An arginine on one of the target's strands, flanked by two more arginines and close to a loop of hydrophobic side chains, marked the site for this 90-residue helical minibinder. The target was a RelE/ParE family toxin from a type II toxin-antitoxin system of Methylococcaceae.

Target sequence: MNWSVQIKEKAVKSLAKINRKDAETIWHFLENELPTMENPRQKGKALVVEFRGMWRYRIGDYRIICEIQDQKVTVMVIEVEHRSKVYKLH

Starting binder: MLSKKEKRKELKKEYKKAMKIAEELIKLAKKLKDEDFAADAKTIYRILKDSLKEAKNNPKLDPEKARKEVQKGIKAYEKRLAKAKKKAAQ

A model of the two together, with the target as the first chain:
């Protein structure tokens, strides 16, 4: 069973700004690994608690923020952000 | 029975309540020096802020469905907040 992986415009723009090597690693995960998972929750972690299907994967130094839409068998990629950017808690 | 406009006003209040809880979670995560918790709580805050903006601007949004979802989230966040407060007091 394959999951549809769709990517919001904000996330596409973020990926376009990432260096080529890191972006390729993230795209490989999104195109090849994530869609073939039987359960997209077998990797990654809920954001604090699971709310509205919010889920997070970590690829290298990047956080991939997703919404898992079970009824549509779709994982929507909402944001891609560098770990150091999120560490600023102000 | 509330009008659609009044239901949207109530939805906005629920999002603002959830955002306040997320802010408290961020503060407690900093106190606990838990980087992943802090990052995830900050991400939730941003998602809620974007959702509030959508509730203001999207006429196609179903306010009752969205309100039920955010209320479930508020309950889960309050439970997590209580847990974090206990840990911070120890």
């Amino acid at each position: 069973m394959n999951w549809s992986v769709q990517i919001k415009e904000k996330a596409v723009k973020s990926l376009a700004k990432i260096n080529r090597k890191d972006a390729e690693t993230i795209w490989h995960f999104l195109e090849n690994e994530l869609p073939t998972m039987e359960n997209p929750r077998q990797k990654g972690k809920a954001l604090v608690v699971e709310f509205r299907g919010m889920w997070r994967y970590r690829i290298g130094d990047y956080r991939i923020i997703c919404e898992i839409q079970d009824q549509k068998v779709t994982v929507m990629v909402i944001e891609v952000e560098h770990r150091s950017k999120v560490y600023k808690l102000h | 029975m509330l009008s659609k406009k009044e239901k949207r006003k109530e939805l906005k209040k629920e999002y603002k309540k959830a955002m306040k809880i997320a802010e408290e979670l961020i503060k407690l995560a900093k106190k606990l020096k838990d980087e992943d918790f802090a990052a995830d709580a900050k991400t939730i805050y941003r998602i809620l802020k974007d959702s509030l903006k959508e509730a203001k601007n999207n006429p196609k949004l179903d306010p009752e469905k969205a309100r039920k979802e955010v209320q479930k989230g508020i309950k889960a966040y309050e439970k997590r907040l209580a847990k974090a407060k206990k840990k911070a007091a120890q």

All structures and outcomes here were computed, with each verdict resting on a predicted interface and none on an experiment.

The binder's second helix lay across the target's strands, with its Asp36 and Asp40 facing the target's Arg56, Arg58 and Arg63. Its second and third helices met the target loop carrying Leu47, Val48, Val49, Phe51 and Arg52. Each new design was made from the best design so far and compared with it.

A76E, in the binder's third helix, left predicted binding about the same. Glutamate rested against the target's Val49 as alanine had, and its charge found no partner. The starting design stayed in place.

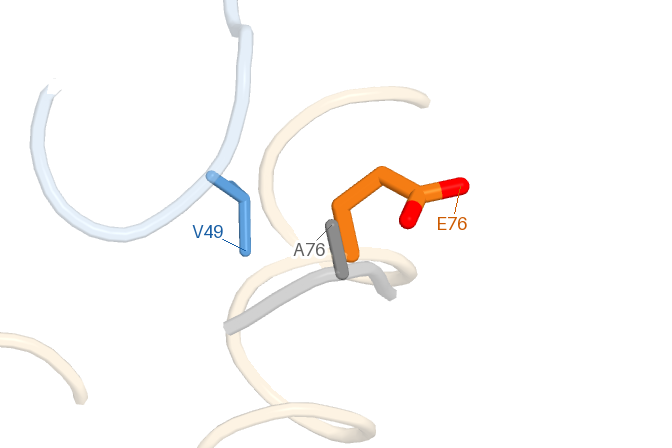
A76E beside the target's Val49, with the old side chain in gray, the new one in orange and target residues in blue. These views use one predicted model apiece and draw its polar contacts as dashes; some don't hold up in repeat predictions, and the text doesn't count them.

K4E, early in the first helix, made no appreciable difference to predicted binding and was not kept. Neither lysine nor glutamate made lasting contact with the target, which probably explains why reversing the charge mattered so little.

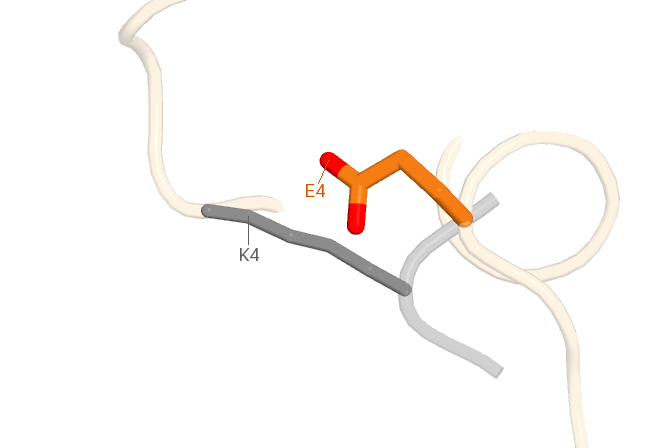
K4E, with no target residue near enough to draw.

With S51L in the second helix, the design was predicted to bind better. Serine had hydrogen-bonded to the target's Arg52, whereas leucine lay against both that residue and the target's Phe51. Covering an aromatic ring and the hydrocarbon stem of an arginine was apparently worth more than the hydrogen bond. This became the best design so far.

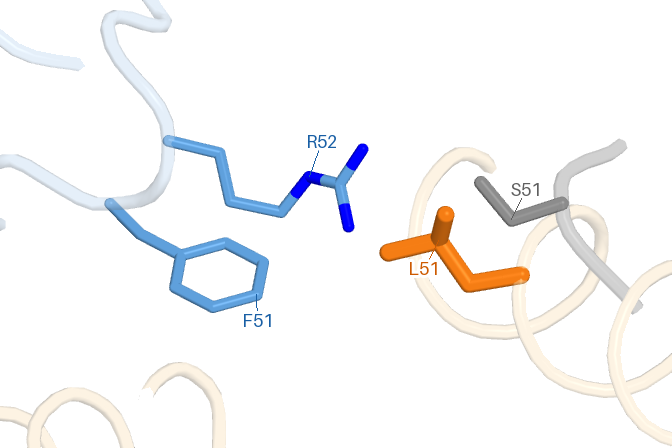
S51L with the target's Phe51 and Arg52.

L25Q in the first helix and D40E in the second gave a design predicted to bind far worse, and both were dropped. The binder's Leu25 had only grazed the target's Val48, but Asp40 had touched the target's Leu47 and formed salt bridges with Arg56 and Arg63. The variant could not be placed reliably on the target. Glutamate may have been too long despite keeping the charge, or glutamine may have disturbed the binder's own packing.

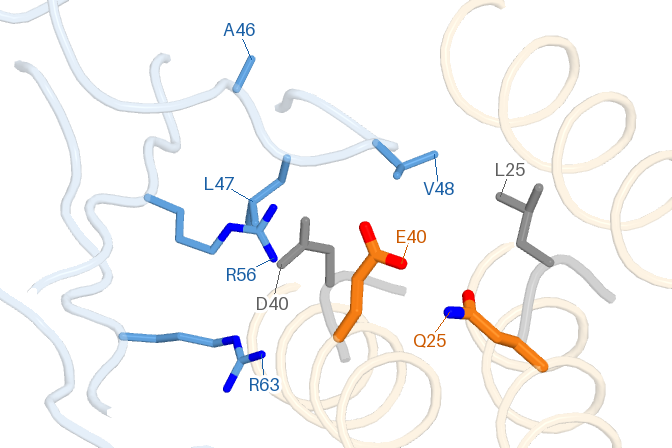
D40E and L25Q with the target's Ala46, Leu47, Val48, Arg56 and Arg63.

L51I, together with E69D in the third helix, was also predicted to bind far worse and was discarded. Isoleucine lost leucine's contact with the target's Phe51 and only brushed Arg52. The shorter Asp69 touched both target residues but lacked glutamate's salt bridge to Arg52, and the binder's Tyr77 came away from Phe51. Either replacement could have loosened the fit around this loop.

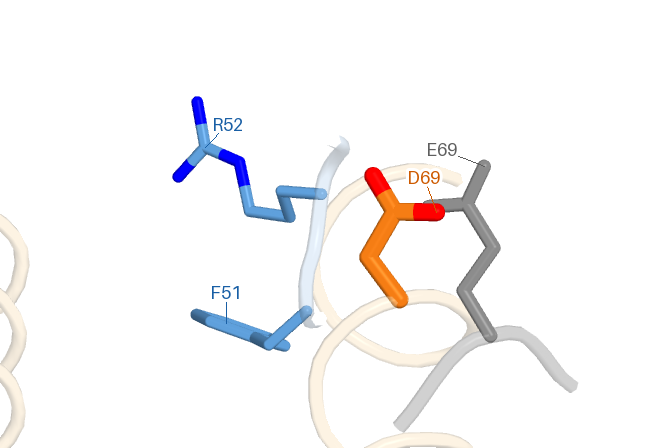
E69D with the target's Phe51 and Arg52.

R46E in the second helix and Y77H in the third made predicted binding far worse, so neither was retained. The binder's Arg46 had formed a salt bridge with the target's Glu79, while glutamate held no contact and may have been repelled. Histidine kept tyrosine's contact with the target's Val49 but no longer reached Phe51. Both losses were plausible causes.

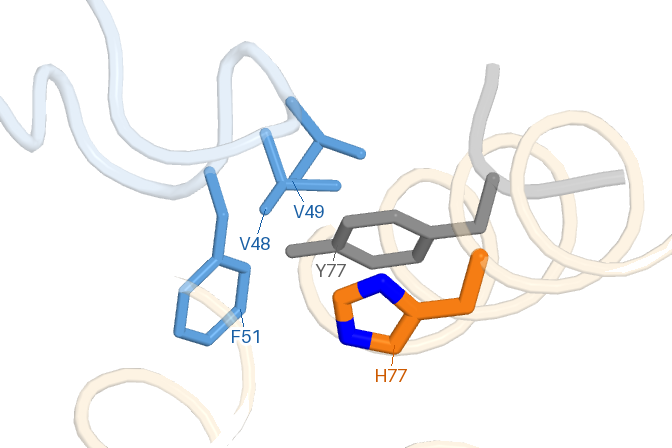
Y77H with the target's Val48, Val49 and Phe51.

The design combining I44L in the second helix with Y77F was predicted to bind better and became the best design so far. Leucine sat against the target's Val48, where isoleucine had met Leu47, and the binder's Phe37 eased away from Val48. Phe77 preserved tyrosine's contacts with the target's Val49 and Phe51. A ring without a hydroxyl may suit that nonpolar surface, though the gain could equally have come from the leucine.

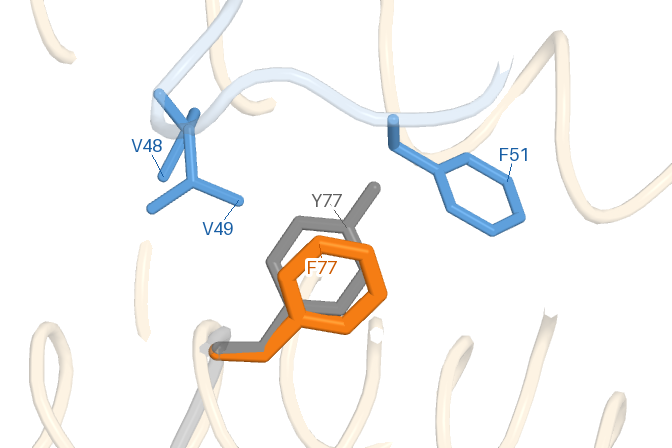
Y77F with the target's Val48, Val49 and Phe51.

R46Y, paired with G73D in the third helix, was predicted to bind worse and was set aside. Tyrosine gave up the salt bridge to the target's Glu79 and found no lasting substitute. Glycine had scarcely reached the target's Phe51, whereas aspartate touched it and formed a salt bridge with Arg52. These added contacts may not have repaid the loss of arginine, or a charge beside the aromatic ring may have carried its own cost.

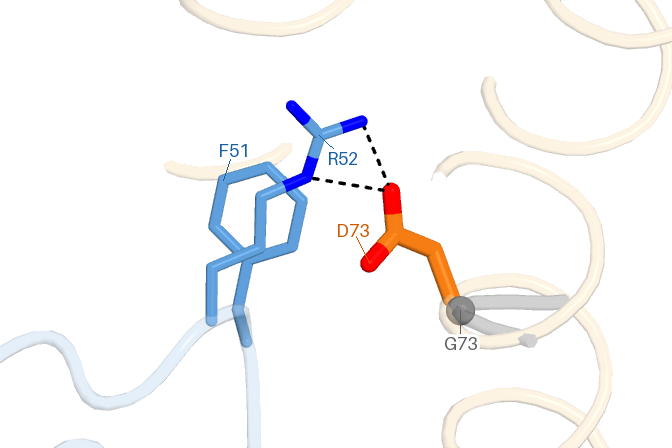
G73D with the target's Phe51 and Arg52, the old binder overlaid on the new pose.

D40H on its own was predicted to bind far worse and was rejected. Histidine touched the target's Leu47 and Val48 and hydrogen-bonded to the backbone of its Ala46, but the salt bridges to Arg56 and Arg63 were gone. The binder shifted, its Ala39 and Thr43 losing their contacts with Arg63 as its first helix met the target's Tyr87 and Leu89. The aspartate seemed to have held the second helix in position.

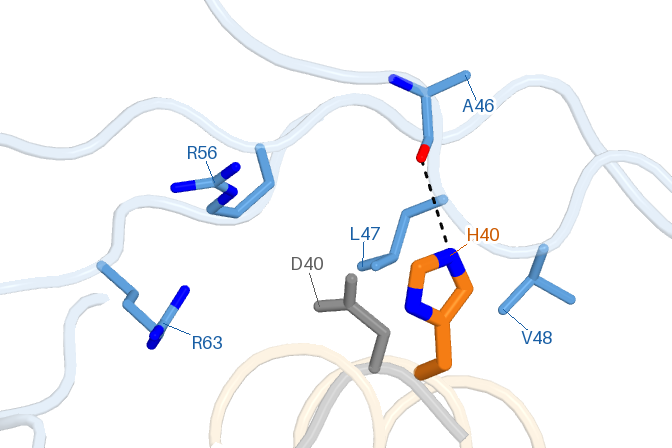
D40H with the target's Ala46, Leu47, Val48, Arg56 and Arg63.

For A39S and D40T, neighbors in the second helix, predicted binding was again far worse, and neither went forward. Serine lost alanine's packing against the target's Arg63 and only skimmed Val86. Threonine hydrogen-bonded to the backbone of the target's Leu47 but had no charge to offer the arginines. The binder's Asp36 picked up a salt bridge to the target's Arg56, which was evidently too little compensation.

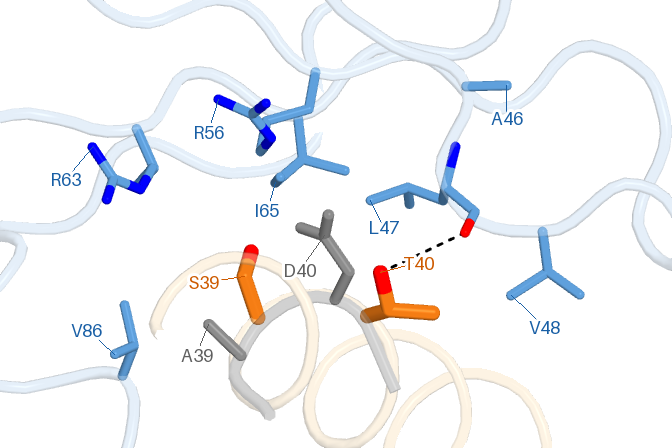
D40T and A39S with the target's Ala46, Leu47, Val48, Arg56, Arg63, Ile65 and Val86.

K42H and L48I, both in the second helix, left predicted binding essentially level and were not adopted. Lysine had made only glancing contact with the target's Val86, and histidine settled against Tyr87. Isoleucine met the target's Phe51 as leucine had, suggesting that either hydrophobic shape could serve there.

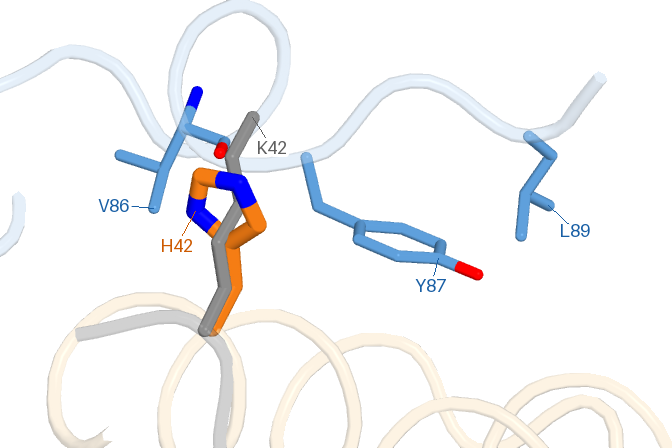
K42H with the target's Val86, Tyr87 and Leu89.

E35Y, in the second helix, and R46K together produced no clear change in predicted binding and were left behind. Tyrosine kept glutamate's contact with the target's Tyr87 but lost its salt bridge to Arg83. Lysine gave up the bridge to the target's Glu79 and lay just within reach of Glu81. Neither bridge appeared essential, and a positive charge near those glutamates may have been enough.

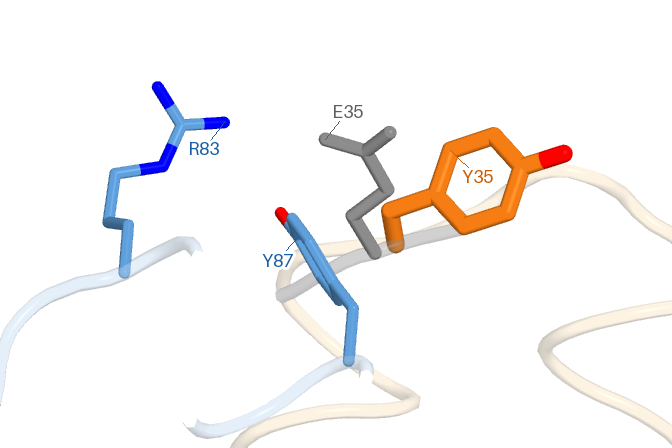
E35Y with the target's Arg83 and Tyr87.

The design with E35D and D40L was predicted to bind far worse and was abandoned. The original residues had formed salt bridges with the target's Arg83, Arg56 and Arg63, and the variant had no dependable pose. Since the binder had tolerated tyrosine at position 35, the likelier cause was an uncharged leucine facing the arginines.

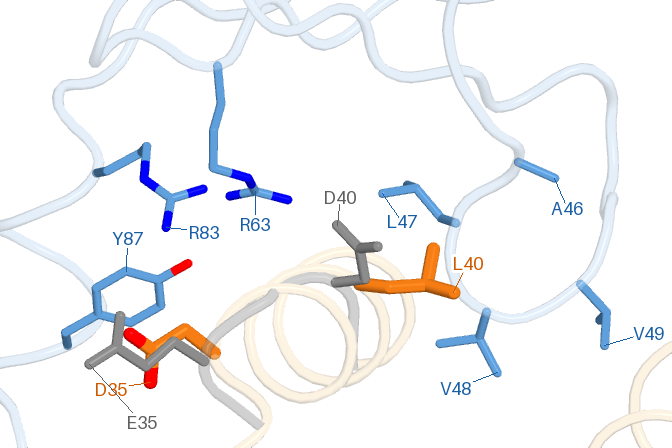
E35D and D40L, overlaid on the earlier pose, with the target's Ala46, Leu47, Val48, Val49, Arg63, Arg83 and Tyr87.

F37I and L48N, both in the second helix, were predicted to bind worse and were not carried on. Isoleucine lost phenylalanine's faint contact with the target's Val48. Asparagine still touched the target's Phe51, but the binder shifted, pulling its Thr43 from the target's Leu47 and Arg63 and its Leu44 from Val48. A polar amide was probably a poor partner for the ring, although F37I may have contributed.

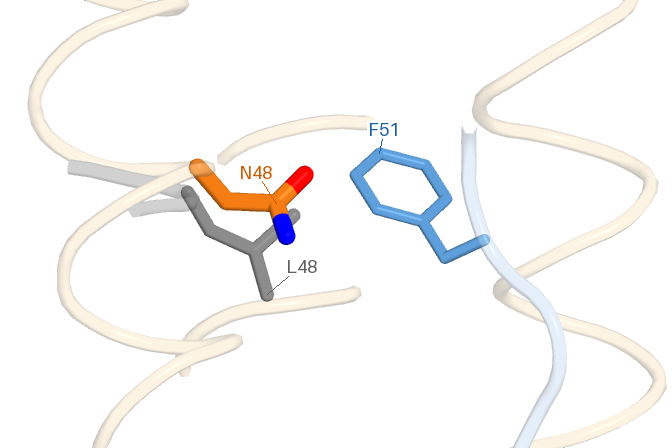
L48N with the target's Phe51, the old binder overlaid on the new pose.

D40I alone gave far worse predicted binding and was not kept. With aspartate's salt bridges to the target's Arg56 and Arg63 removed, no convincing placement emerged. A hydrophobic side chain might have suited the target's nearby Leu47, but it could not balance the arginines' charge.

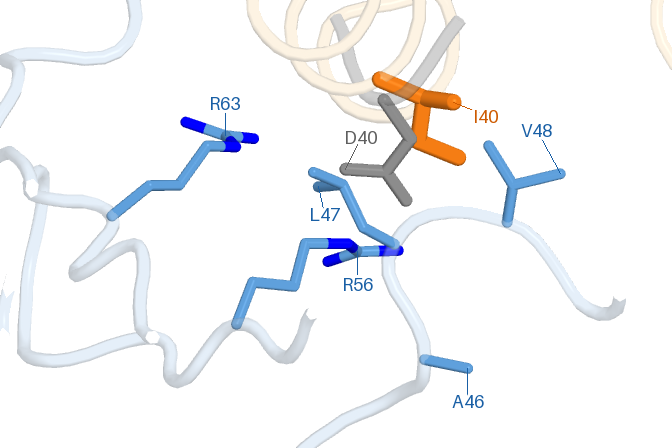
D40I with the target's Ala46, Leu47, Val48, Arg56 and Arg63.

With K42A and T43A in the second helix, the binder was predicted to bind better, and both replacements joined the best design so far. Ala42 rested on the target's Tyr87, where lysine had merely brushed Val86. Ala43 kept threonine's contacts with the target's Leu47 and Ile65 but lost its hydrogen bond to Arg63. Small, helix-favoring side chains may have let the helix sit more snugly, and removing a positive charge near the arginines may also have helped. Their contributions could not be separated.

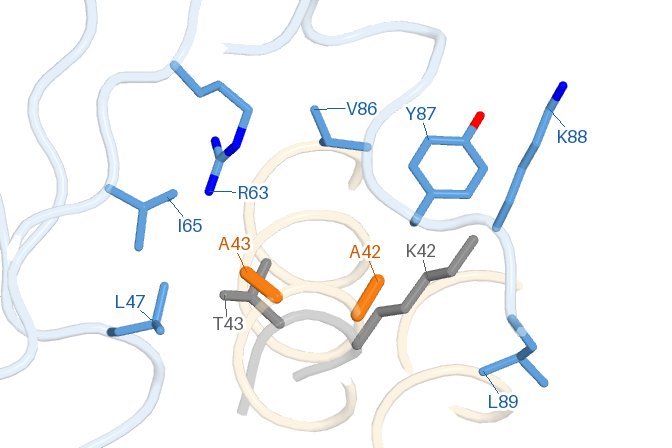
T43A and K42A with the target's Leu47, Arg63, Ile65, Val86, Tyr87, Lys88 and Leu89.

E23K, in the first helix, combined with A76E left predicted binding much as it was, and neither was taken up. Lysine lost glutamate's marginal contact with the target's Leu89, and Glu76 again lay against Val49 as alanine had. Both positions seemed tolerant of these changes.

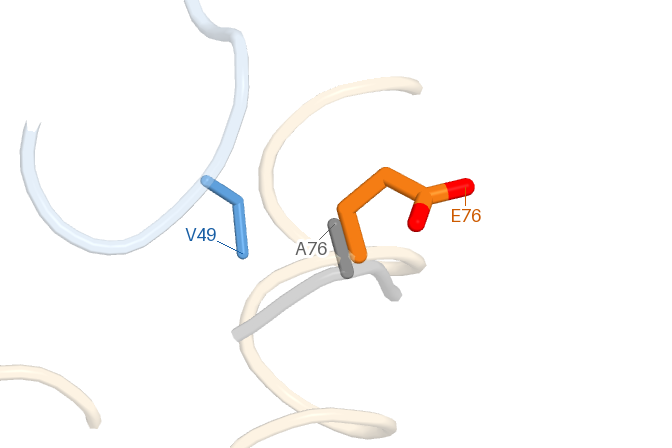
A76E with the target's Val49.

The best design overall carried K42A, T43A, I44L, S51L and Y77F. It had a confidently modelled interface and was predicted to bind far better than the starting design.

Final binder: MLSKKEKRKELKKEYKKAMKIAEELIKLAKKLKDEDFAADAAALYRILKDLLKEAKNNPKLDPEKARKEVQKGIKAFEKRLAKAKKKAAQ

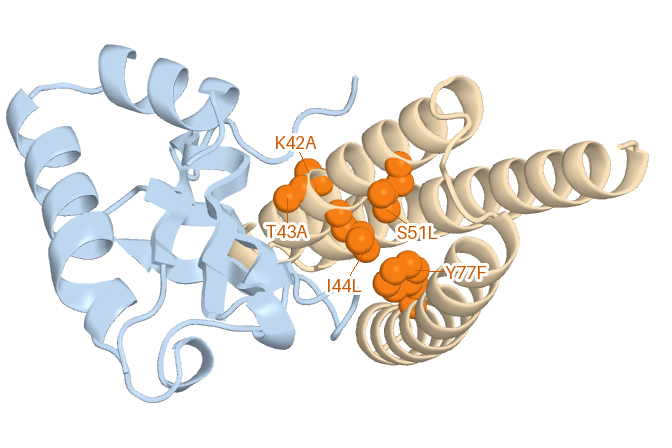
The final complex, with the target in pale blue, the binder in pale orange and the replaced side chains as orange spheres.

Above all, the predictions favored aspartate at binder position 40, paired with the target's Arg56 and Arg63 and accompanied by Asp36 near Arg58. Every design that replaced it fared far worse, even one with glutamate, though only histidine and isoleucine were tested alone. Around it, the favored design had small alanines at binder positions 39, 42 and 43, and a positive residue at 46 facing the target's Glu79 and Glu81.

Along the target's loop from Leu47 to Arg52, the predictions favored nonpolar cover: leucine at binder positions 44 and 51, leucine or isoleucine at 48, and phenylalanine at 77, with Glu69 pairing with the target's Arg52. Judging from paired replacements, the binder residues to avoid were glutamate or tyrosine at 46, asparagine at 48, isoleucine at 51 and histidine at 77. Changes at binder positions 4, 23 and 76 made little predicted difference.